We start with an antibody Fv set against a Lachnospiraceae transcriptional regulator that contains an XRE-family helix-turn-helix domain.

The target, possibly one domain of the full protein: MTIGNRIKELRSAIGFTQTDLADKIGVSKQTLYKYENDIITNIPSDKIELMAHALNVSPAALMGWDKEQSEQDKRILCKDYDLLNDAGRKKLLDYANDLVSSGNYKKESQPISKDMLA

The starting design: VH: QVQLQQPGAELVKPGASVKLSCKASGYTFTKYAMNWVKQRPGQGLEWIGNILPRFDVVNYNEKFKRKATLTVDTSSSTAYMQLSSLTSDDSAVYYCVRHYWETGAFDYWGQGTLVTVSA VL: DIVMTQAAPSVSVTPGESVSISCRSSKSVLEFDGYNKLYWFLQRPGQSPQLLIYRASNRASGVPDRFSGSGSGTAFTLRISRVEAEDVGVYYCLQNFGGPFTFGAGTKLELK

In silico complex, binder last:
Amino acid sequence: MTIGNRIKELRSAIGFTQTDLADKIGVSKQTLYKYENDIITNIPSDKIELMAHALNVSPAALMGWDKEQSEQDKRILCKDYDLLNDAGRKKLLDYANDLVSSGNYKKESQPISKDMLA
Amino acid sequence: QVQLQQPGAELVKPGASVKLSCKASGYTFTKYAMNWVKQRPGQGLEWIGNILPRFDVVNYNEKFKRKATLTVDTSSSTAYMQLSSLTSDDSAVYYCVRHYWETGAFDYWGQGTLVTVSA
Amino acid sequence: DIVMTQAAPSVSVTPGESVSISCRSSKSVLEFDGYNKLYWFLQRPGQSPQLLIYRASNRASGVPDRFSGSGSGTAFTLRISRVEAEDVGVYYCLQNFGGPFTFGAGTKLELK
């Protein structure tokens, strides 16, 4: 299941039209159509965050970082990391750390605040 | 082989709450959204809301957001809807309905639970 | 909210003849991807609704080819040819283009 498929599933379930979501993230409905149908697969990180907020999900959930699907996604992530220059790697790591550090995007099994505050 | 199993009936008193169950089998529970639909006797169908187990996301029809609470238990492949502060207007058949995102189809329906609210 | 109107609350048809049931939406349910988010269901007496048509014109699995859907945008038609006794029930249209998802009030098909 691709990120485009996840966007479409979440948008459709909440009852947003393509225009509604496009307006919320500051793109044309043509651009959103391309995201949802895997025509544009390199979605900017700021648009991912805006979509996640509008769809009431974490950016990690939108990216498909659950266990059953995550093994292939992890391989892709590692491959992309190896292809990035130092600046790109730093951006990727900073984004991942921000998701984890916020506490809103961690798996439900371990609340972030309890262990990190000790 | 897809089945959505609902209890046939619930008799409840005004002001109480009831928790309706919908046990899914024959498919991967987390792959599909679950919708809930109300049908009062002799009347049409009303969409209450849905829950997406993969994302733990719930969407409500504004009309029902203070009446209904949707949850899932993924370990038992069961969806739940709690109805609170019951009145006679809540007497109805309540269906759970599977929702396939790709087509948007409400393709499999439970048999419905008849909720009767009486003093 | 998008209002779904089924103008006829009931239709009567002689077995073996054809009938059309209409559904209109208060705004277009045609998505940018070219799909109409319009669905038809049959609720037979004492049963839960059963999906007949998805995306305006596609028959669901196991639905006989005498059921067909047509239309786009705001106006849709379910056609039933060679009506049989098992077709008796209430027919509903649904849109899930925009929230809240809404059904038409239903059209009851009767034999006579």

No assay stands behind what follows: the structures are computed, and every effect on binding is a model's prediction. Numbering runs sequentially along each chain, not by an antibody scheme. Binder residues are marked VH or VL, and all others belong to the target.

CDR-H2 lies along a target helix, with VH L52, F55 and V57 gathered around L10, VH N50 hydrogen-bonding to the backbone of A13, and VH N59 against I14. From CDR-H3, VH W101 covers M1, N5, K8 and E9. CDR-L3 meets the loop from G15 to T17. In CDR-L1, VL E31 and D33 form salt bridges with R11 and K8 respectively, while VL F32 reaches K29, Q30 and Y33.

Each variant is built on the best design so far, our template, and compared with it.

## Variant 1: VH 59 and VL 32

We pair VH N59->R with VL F32->W, and the variant underperforms in silico by a wide margin. In the template, the CDR-H2 asparagine rests against I14, and the CDR-L1 phenylalanine lies against K29, Q30 and Y33. With the replacements, the Fv cannot be placed reliably. Both add bulk, so crowding is plausible, but either could be responsible.

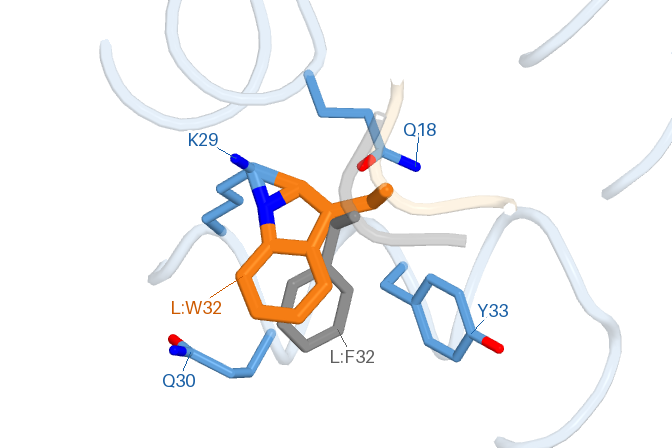
VL F32->W beside Q18, K29, Q30 and Y33, with the old side chain gray, the new one orange and target residues blue. The close-ups each come from a single predicted structure, whose polar contacts are dashed; the discussion ignores those that don't recur across predictions.

## Variant 2: VL 98

VL G98->Q, in CDR-L3, outperforms the template in silico. The glycine only grazes G15, whereas glutamine leans against T17 and hydrogen-bonds to D20. Its amide suits an exposed carboxylate, and that added reach probably explains the gain.

CDR-L1 adjusts too. VL E31 picks up T17 and a hydrogen bond to the backbone of Q18, while VL F32 trades its backbone hydrogen bond to Q18 for packing there. This becomes our template.

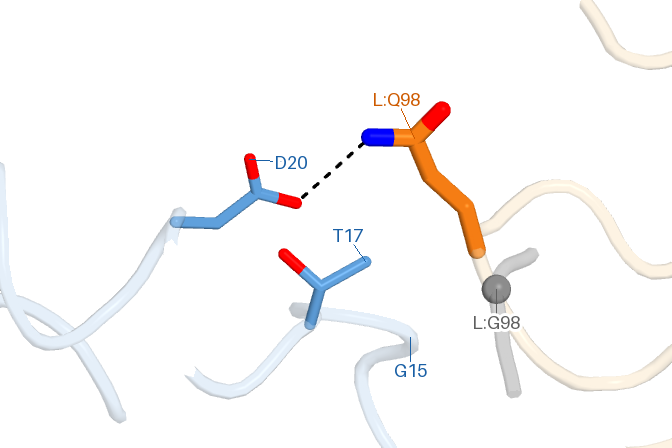
VL G98->Q with G15, T17 and D20.

## Variant 3: VH 101 and VL 99

With VH W101->Y and VL G99->S, the design is level with the template in silico. In CDR-H3, tyrosine covers M1, N5, K8 and E9 just as tryptophan does. In CDR-L3, serine keeps the backbone-to-backbone hydrogen bond with G15, which needs no particular side chain, and adds some packing there. Both appear tolerated, though opposing effects could cancel. Neither is carried forward.

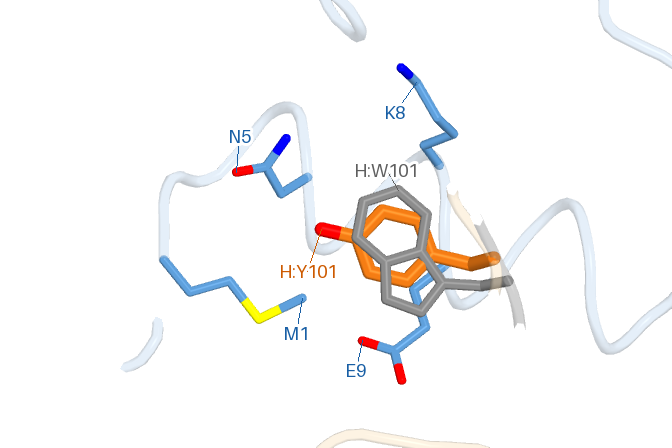
VH W101->Y with M1, N5, K8 and E9.

## Variant 4: VH 57 and VL 97

Combining VH V57->I and VL F97->Y gives a variant that underperforms in silico. In this template the CDR-H2 valine only brushes L10, L55, N56 and the target's V57; isoleucine settles against L10 and V57. The CDR-L3 ring touches T17 with or without a hydroxyl. However, VH N50 loses its packing against A13. The extra bulk may nudge CDR-H2, but we cannot separate the replacements.

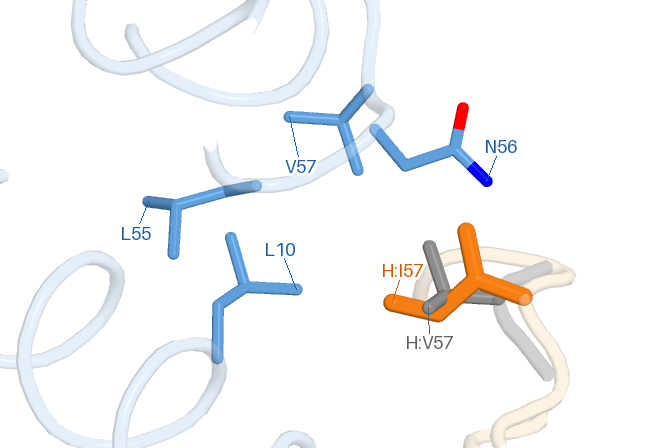
VH V57->I with the target's L10, L55, N56 and V57.

## Variant 5: VH 54 and VH 55

Next come VH R54->S and VH F55->W, both in CDR-H2, and together they underperform in silico. The template's arginine touches M1 and forms a salt bridge with E9; serine makes no lasting contact. Tryptophan keeps the phenylalanine's packing with R6, L10 and the target's V57, adds A61, and hydrogen-bonds to E9 instead of lying against it. Packing elsewhere is lost at A13, T17 and Q18. The new hydrogen bond may be poor compensation for a charge pair, though neither replacement is isolated.

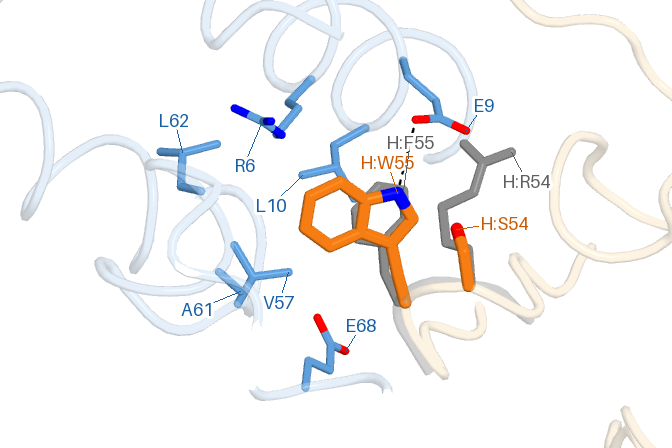
VH F55->W and VH R54->S with the target's R6, E9, L10, V57, A61, L62 and E68.

## Variant 6: VH 59

On its own, VH N59->D severely underperforms in silico. The CDR-H2 asparagine sits against I14, but with aspartate no dependable complex emerges. The two are nearly the same size, which points to chemistry: a carboxylate is costly to shield from water beside a hydrophobic side chain, and it lacks the amide's hydrogen-bond donor.

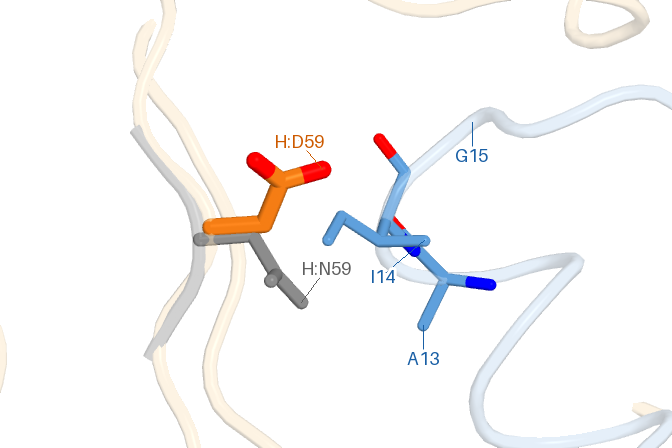
VH N59->D, laid onto the template's pose, with A13, I14 and G15.

## Variant 7: VH 59 and VL 101

VH N59->Q together with VL F101->M also underperforms heavily in silico. The template's contacts are with I14 and, from CDR-L3, with G15; the variant's position is too uncertain to read. Glutamine keeps the amide but extends it, and methionine swaps a flat ring for a flexible chain. Either could spoil a close fit.

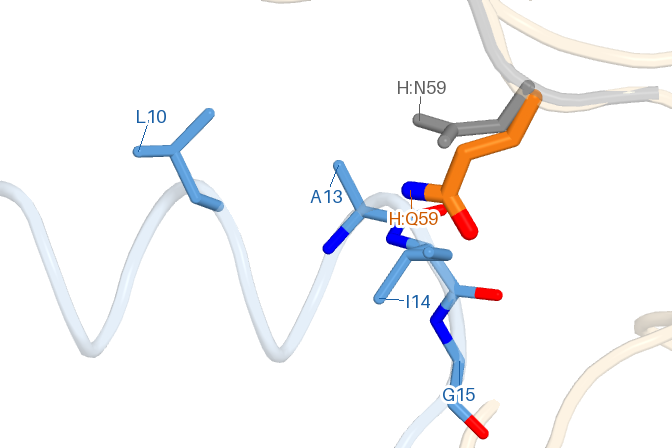
VH N59->Q, laid onto the template's pose, with L10, A13, I14 and G15.

## Variant 8: VH 54

The single replacement VH R54->F underperforms the template in silico. Arginine's contact with M1 and salt bridge with E9 both disappear, and the ring finds no steady partner. As with serine, the likely cost is losing a long, positive side chain opposite a glutamate.

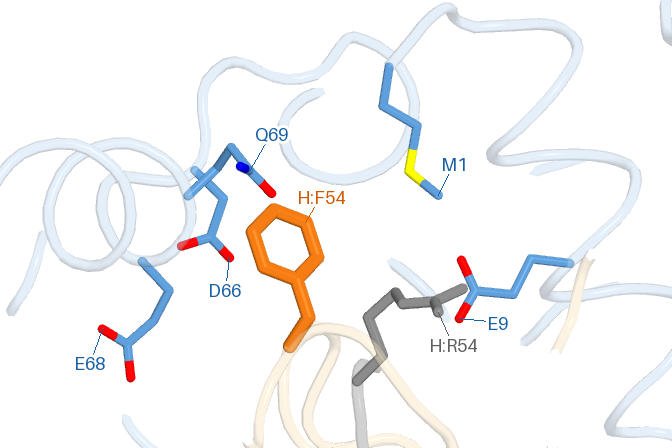
VH R54->F with M1, E9, D66, E68 and Q69.

## Variant 9: VL 101

Here we have VL F101->I alone, and it underperforms in silico by a long way. Phenylalanine lies against G15, while isoleucine leaves the complex without a reliable arrangement. Being hydrophobic is apparently not enough. Glycine leaves its backbone exposed, and a flat ring may cover that surface better than a branched chain can.

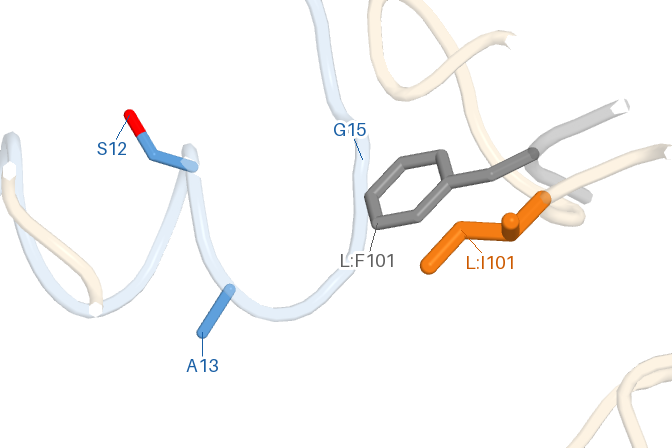
VL F101->I with S12, A13 and G15.

## Variant 10: VH 55

VH F55->M, in CDR-H2, greatly underperforms in silico. Phenylalanine spans R6, E9, L10 and the target's V57. Methionine holds on to L10 and reaches A61, but gives up the rest. This helical surface seems to favor a broad, rigid side chain that can touch neighboring turns at once.

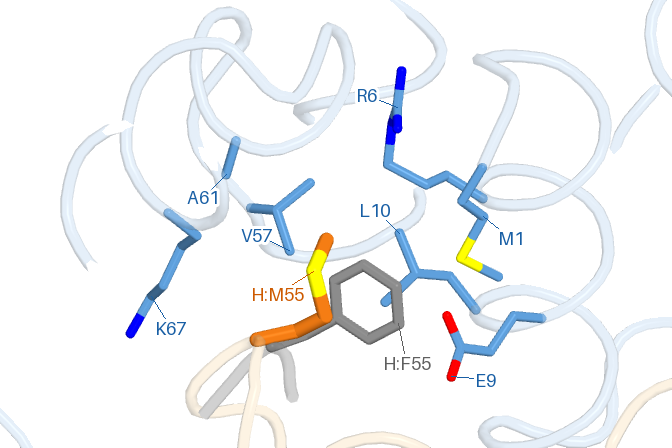
VH F55->M with the target's M1, R6, E9, L10, V57, A61 and K67.

## Variant 11: VL 31 and VL 33

In CDR-L1, VL E31->I and VL D33->Q together underperform sharply in silico. The template's glutamate pairs with R11, touches T17 and Q18, and hydrogen-bonds to the Q18 backbone. Its aspartate meets Y33 and makes a backbone hydrogen bond to Q18. The variant has no trustworthy placement. Isoleucine cannot supply the glutamate's polar bonds, a plausible cause, but both negative charges go at once.

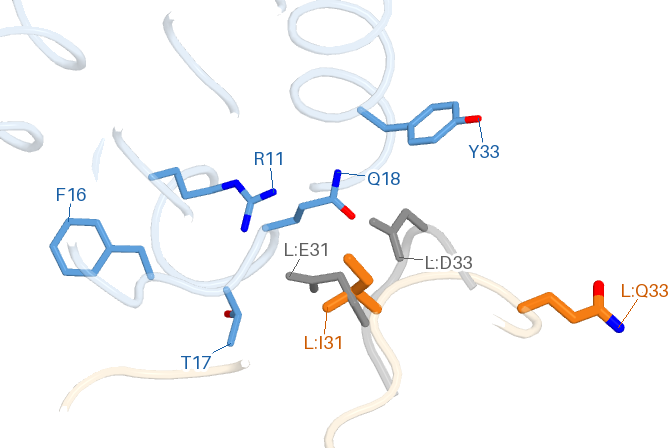
VL E31->I and VL D33->Q, laid onto the template's pose, with R11, F16, T17, Q18 and Y33.

## Variant 12: VL 97 and VL 101

The CDR-L3 pair VL F97->H and VL F101->V strongly underperforms in silico. The phenylalanines rest against T17 and G15 respectively, and without them the Fv's position is unresolved. Valine may share isoleucine's shortcoming opposite G15, so we learn little about the smaller, more polar histidine.

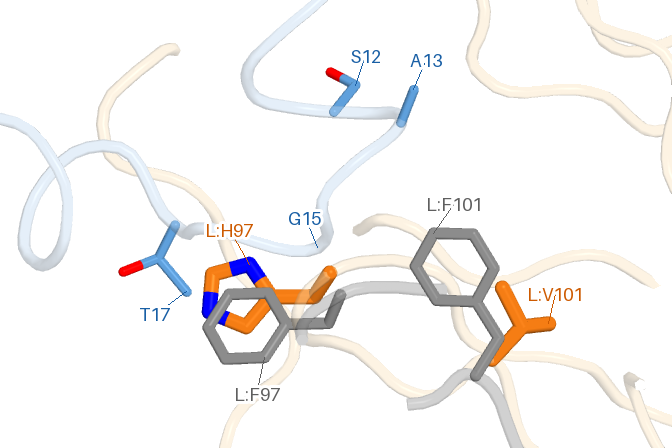
VL F97->H and VL F101->V with S12, A13, G15 and T17.

## Variant 13: VL 32

With VL F32->P, the design underperforms substantially in silico. Proline still touches Q18 and K29 but lets go of Q30 and Y33. VL E31 loses T17 and its hydrogen bond to Q18, and VH N50 loses its packing against A13, although VL D33 gains a salt bridge with K8. Proline probably both covers too little and constrains CDR-L1.

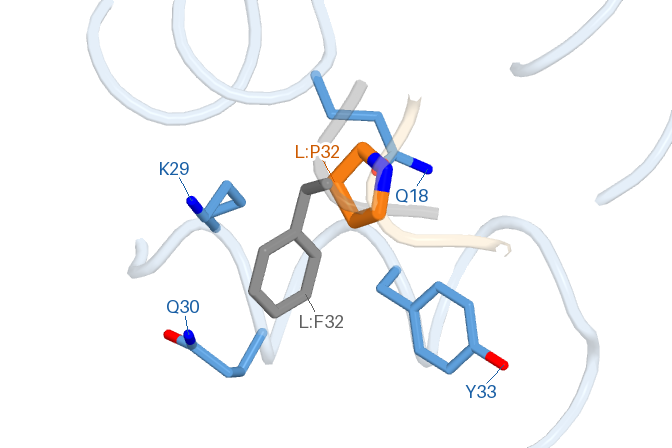
VL F32->P with Q18, K29, Q30 and Y33.

## Variant 14: VH 54

VH R54->H underperforms in silico. Histidine keeps neither the M1 contact nor the E9 salt bridge. It is shorter than arginine and mostly neutral at physiological pH, so the result fits our reading of serine and phenylalanine: reach and charge seem to matter here.

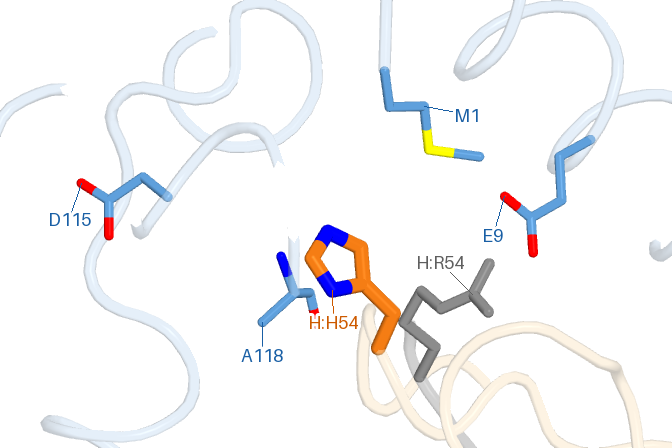
VH R54->H with M1, E9, D115 and A118.

## Variant 15: VH 59 and VL 32

Putting VH N59->I with VL F32->T yields a variant that underperforms badly in silico. Isoleucine keeps the I14 contact. Threonine touches Q18 and Y33 and hydrogen-bonds to Q18, but abandons K29 and Q30. The Fv shifts, losing VH N50's packing with A13, VL E31's with T17, and VL D33's backbone hydrogen bond to Q18. Either replacement might cause this, and keeping a local contact does not guarantee the wider fit.

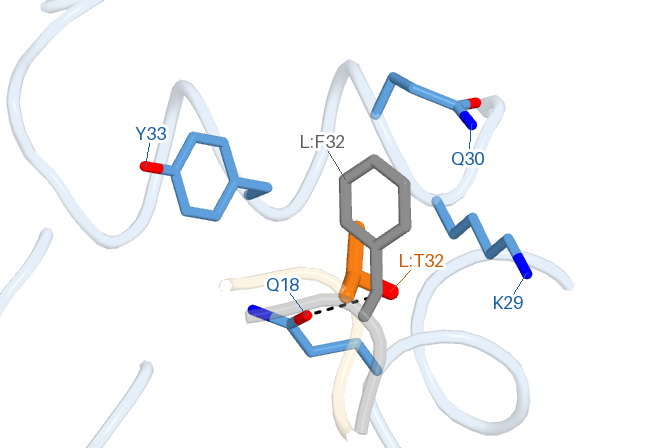
VL F32->T with Q18, K29, Q30 and Y33.

## Variant 16: VL 31 and VL 101

VL E31->N with VL F101->W underperforms the template in silico, again by a large margin. No convincing complex forms in the model. Asparagine is neutral and cannot reproduce the glutamate's salt bridge with R11, while tryptophan may be too large for phenylalanine's place against G15. We cannot apportion the loss.

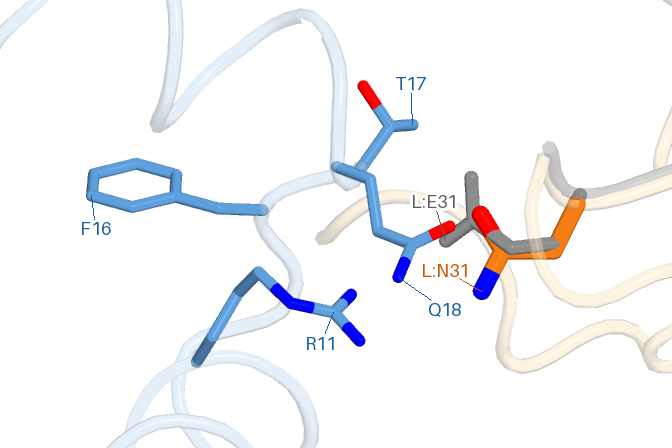
VL E31->N, laid onto the template's pose, with R11, F16, T17 and Q18.

## Variant 17: VH 101 and VL 37

VH W101->Y returns, now with VL K37->Y, and the pair outperforms the template in silico. The CDR-H3 tyrosine keeps M1, K8 and E9 but releases N5. Its neighbor VH E102 gains a salt bridge with K8, while VL F32 loses its packing against Q18. At VL 37, in CDR-L1, neither lysine nor tyrosine steadily touches the target.

Since VH W101->Y brought no gain in its earlier pairing, VL K37->Y may help indirectly, perhaps by making the binder less positive as it approaches K8. The contacts do not establish that, and neither replacement is tested alone. Both are carried forward.

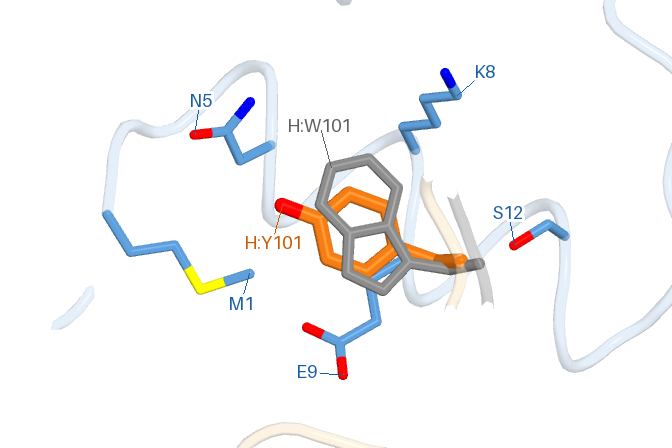
VH W101->Y with M1, N5, K8, E9 and S12.

## What the predictions favor

That last variant is the best overall. With VL G98->Q, VL K37->Y and VH W101->Y, it far outperforms the starting design in silico, and its interface is predicted with confidence.

The final design: VH: QVQLQQPGAELVKPGASVKLSCKASGYTFTKYAMNWVKQRPGQGLEWIGNILPRFDVVNYNEKFKRKATLTVDTSSSTAYMQLSSLTSDDSAVYYCVRHYYETGAFDYWGQGTLVTVSA VL: DIVMTQAAPSVSVTPGESVSISCRSSKSVLEFDGYNYLYWFLQRPGQSPQLLIYRASNRASGVPDRFSGSGSGTAFTLRISRVEAEDVGVYYCLQNFQGPFTFGAGTKLELK

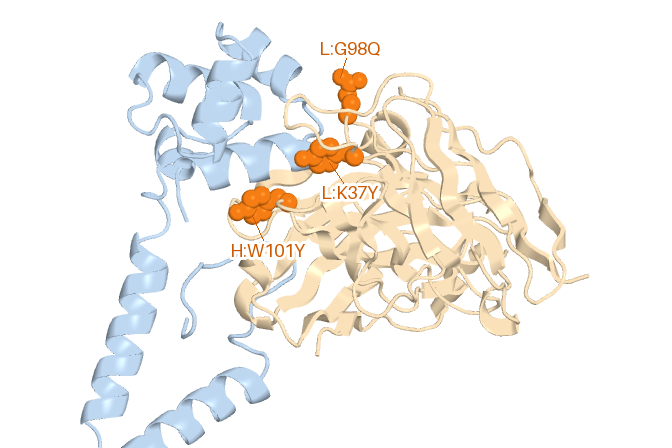
The whole final complex, with the target pale blue, the binder pale orange and side chains that differ from the start as orange spheres.

The predictions favor phenylalanine at VH 55 against R6, E9 and L10, at VL 32 against K29, Q30 and Y33, and at VL 101 over G15. Flexible, constrained or branched substitutes, respectively, fare much worse there, and no variant with a larger ring helps. VH 101 appears to accept either tyrosine or tryptophan.

Around those rings, the modelled interface wants matched polar partners: arginine at VH 54 for E9, glutamine at VL 98 for T17 and D20, and glutamates at VL 31 for R11 and VH 102 for K8, though neither glutamate is tested alone. Beside I14, it favors the small, neutral asparagine at VH 59.

For predicted binding, avoid a negative charge at VH 59, a neutral side chain at VH 54, and the loss of those phenylalanines. The clearest opportunity is the kind seen at VL 98, where a side chain can reach an available polar partner while the aromatic contacts stay in place.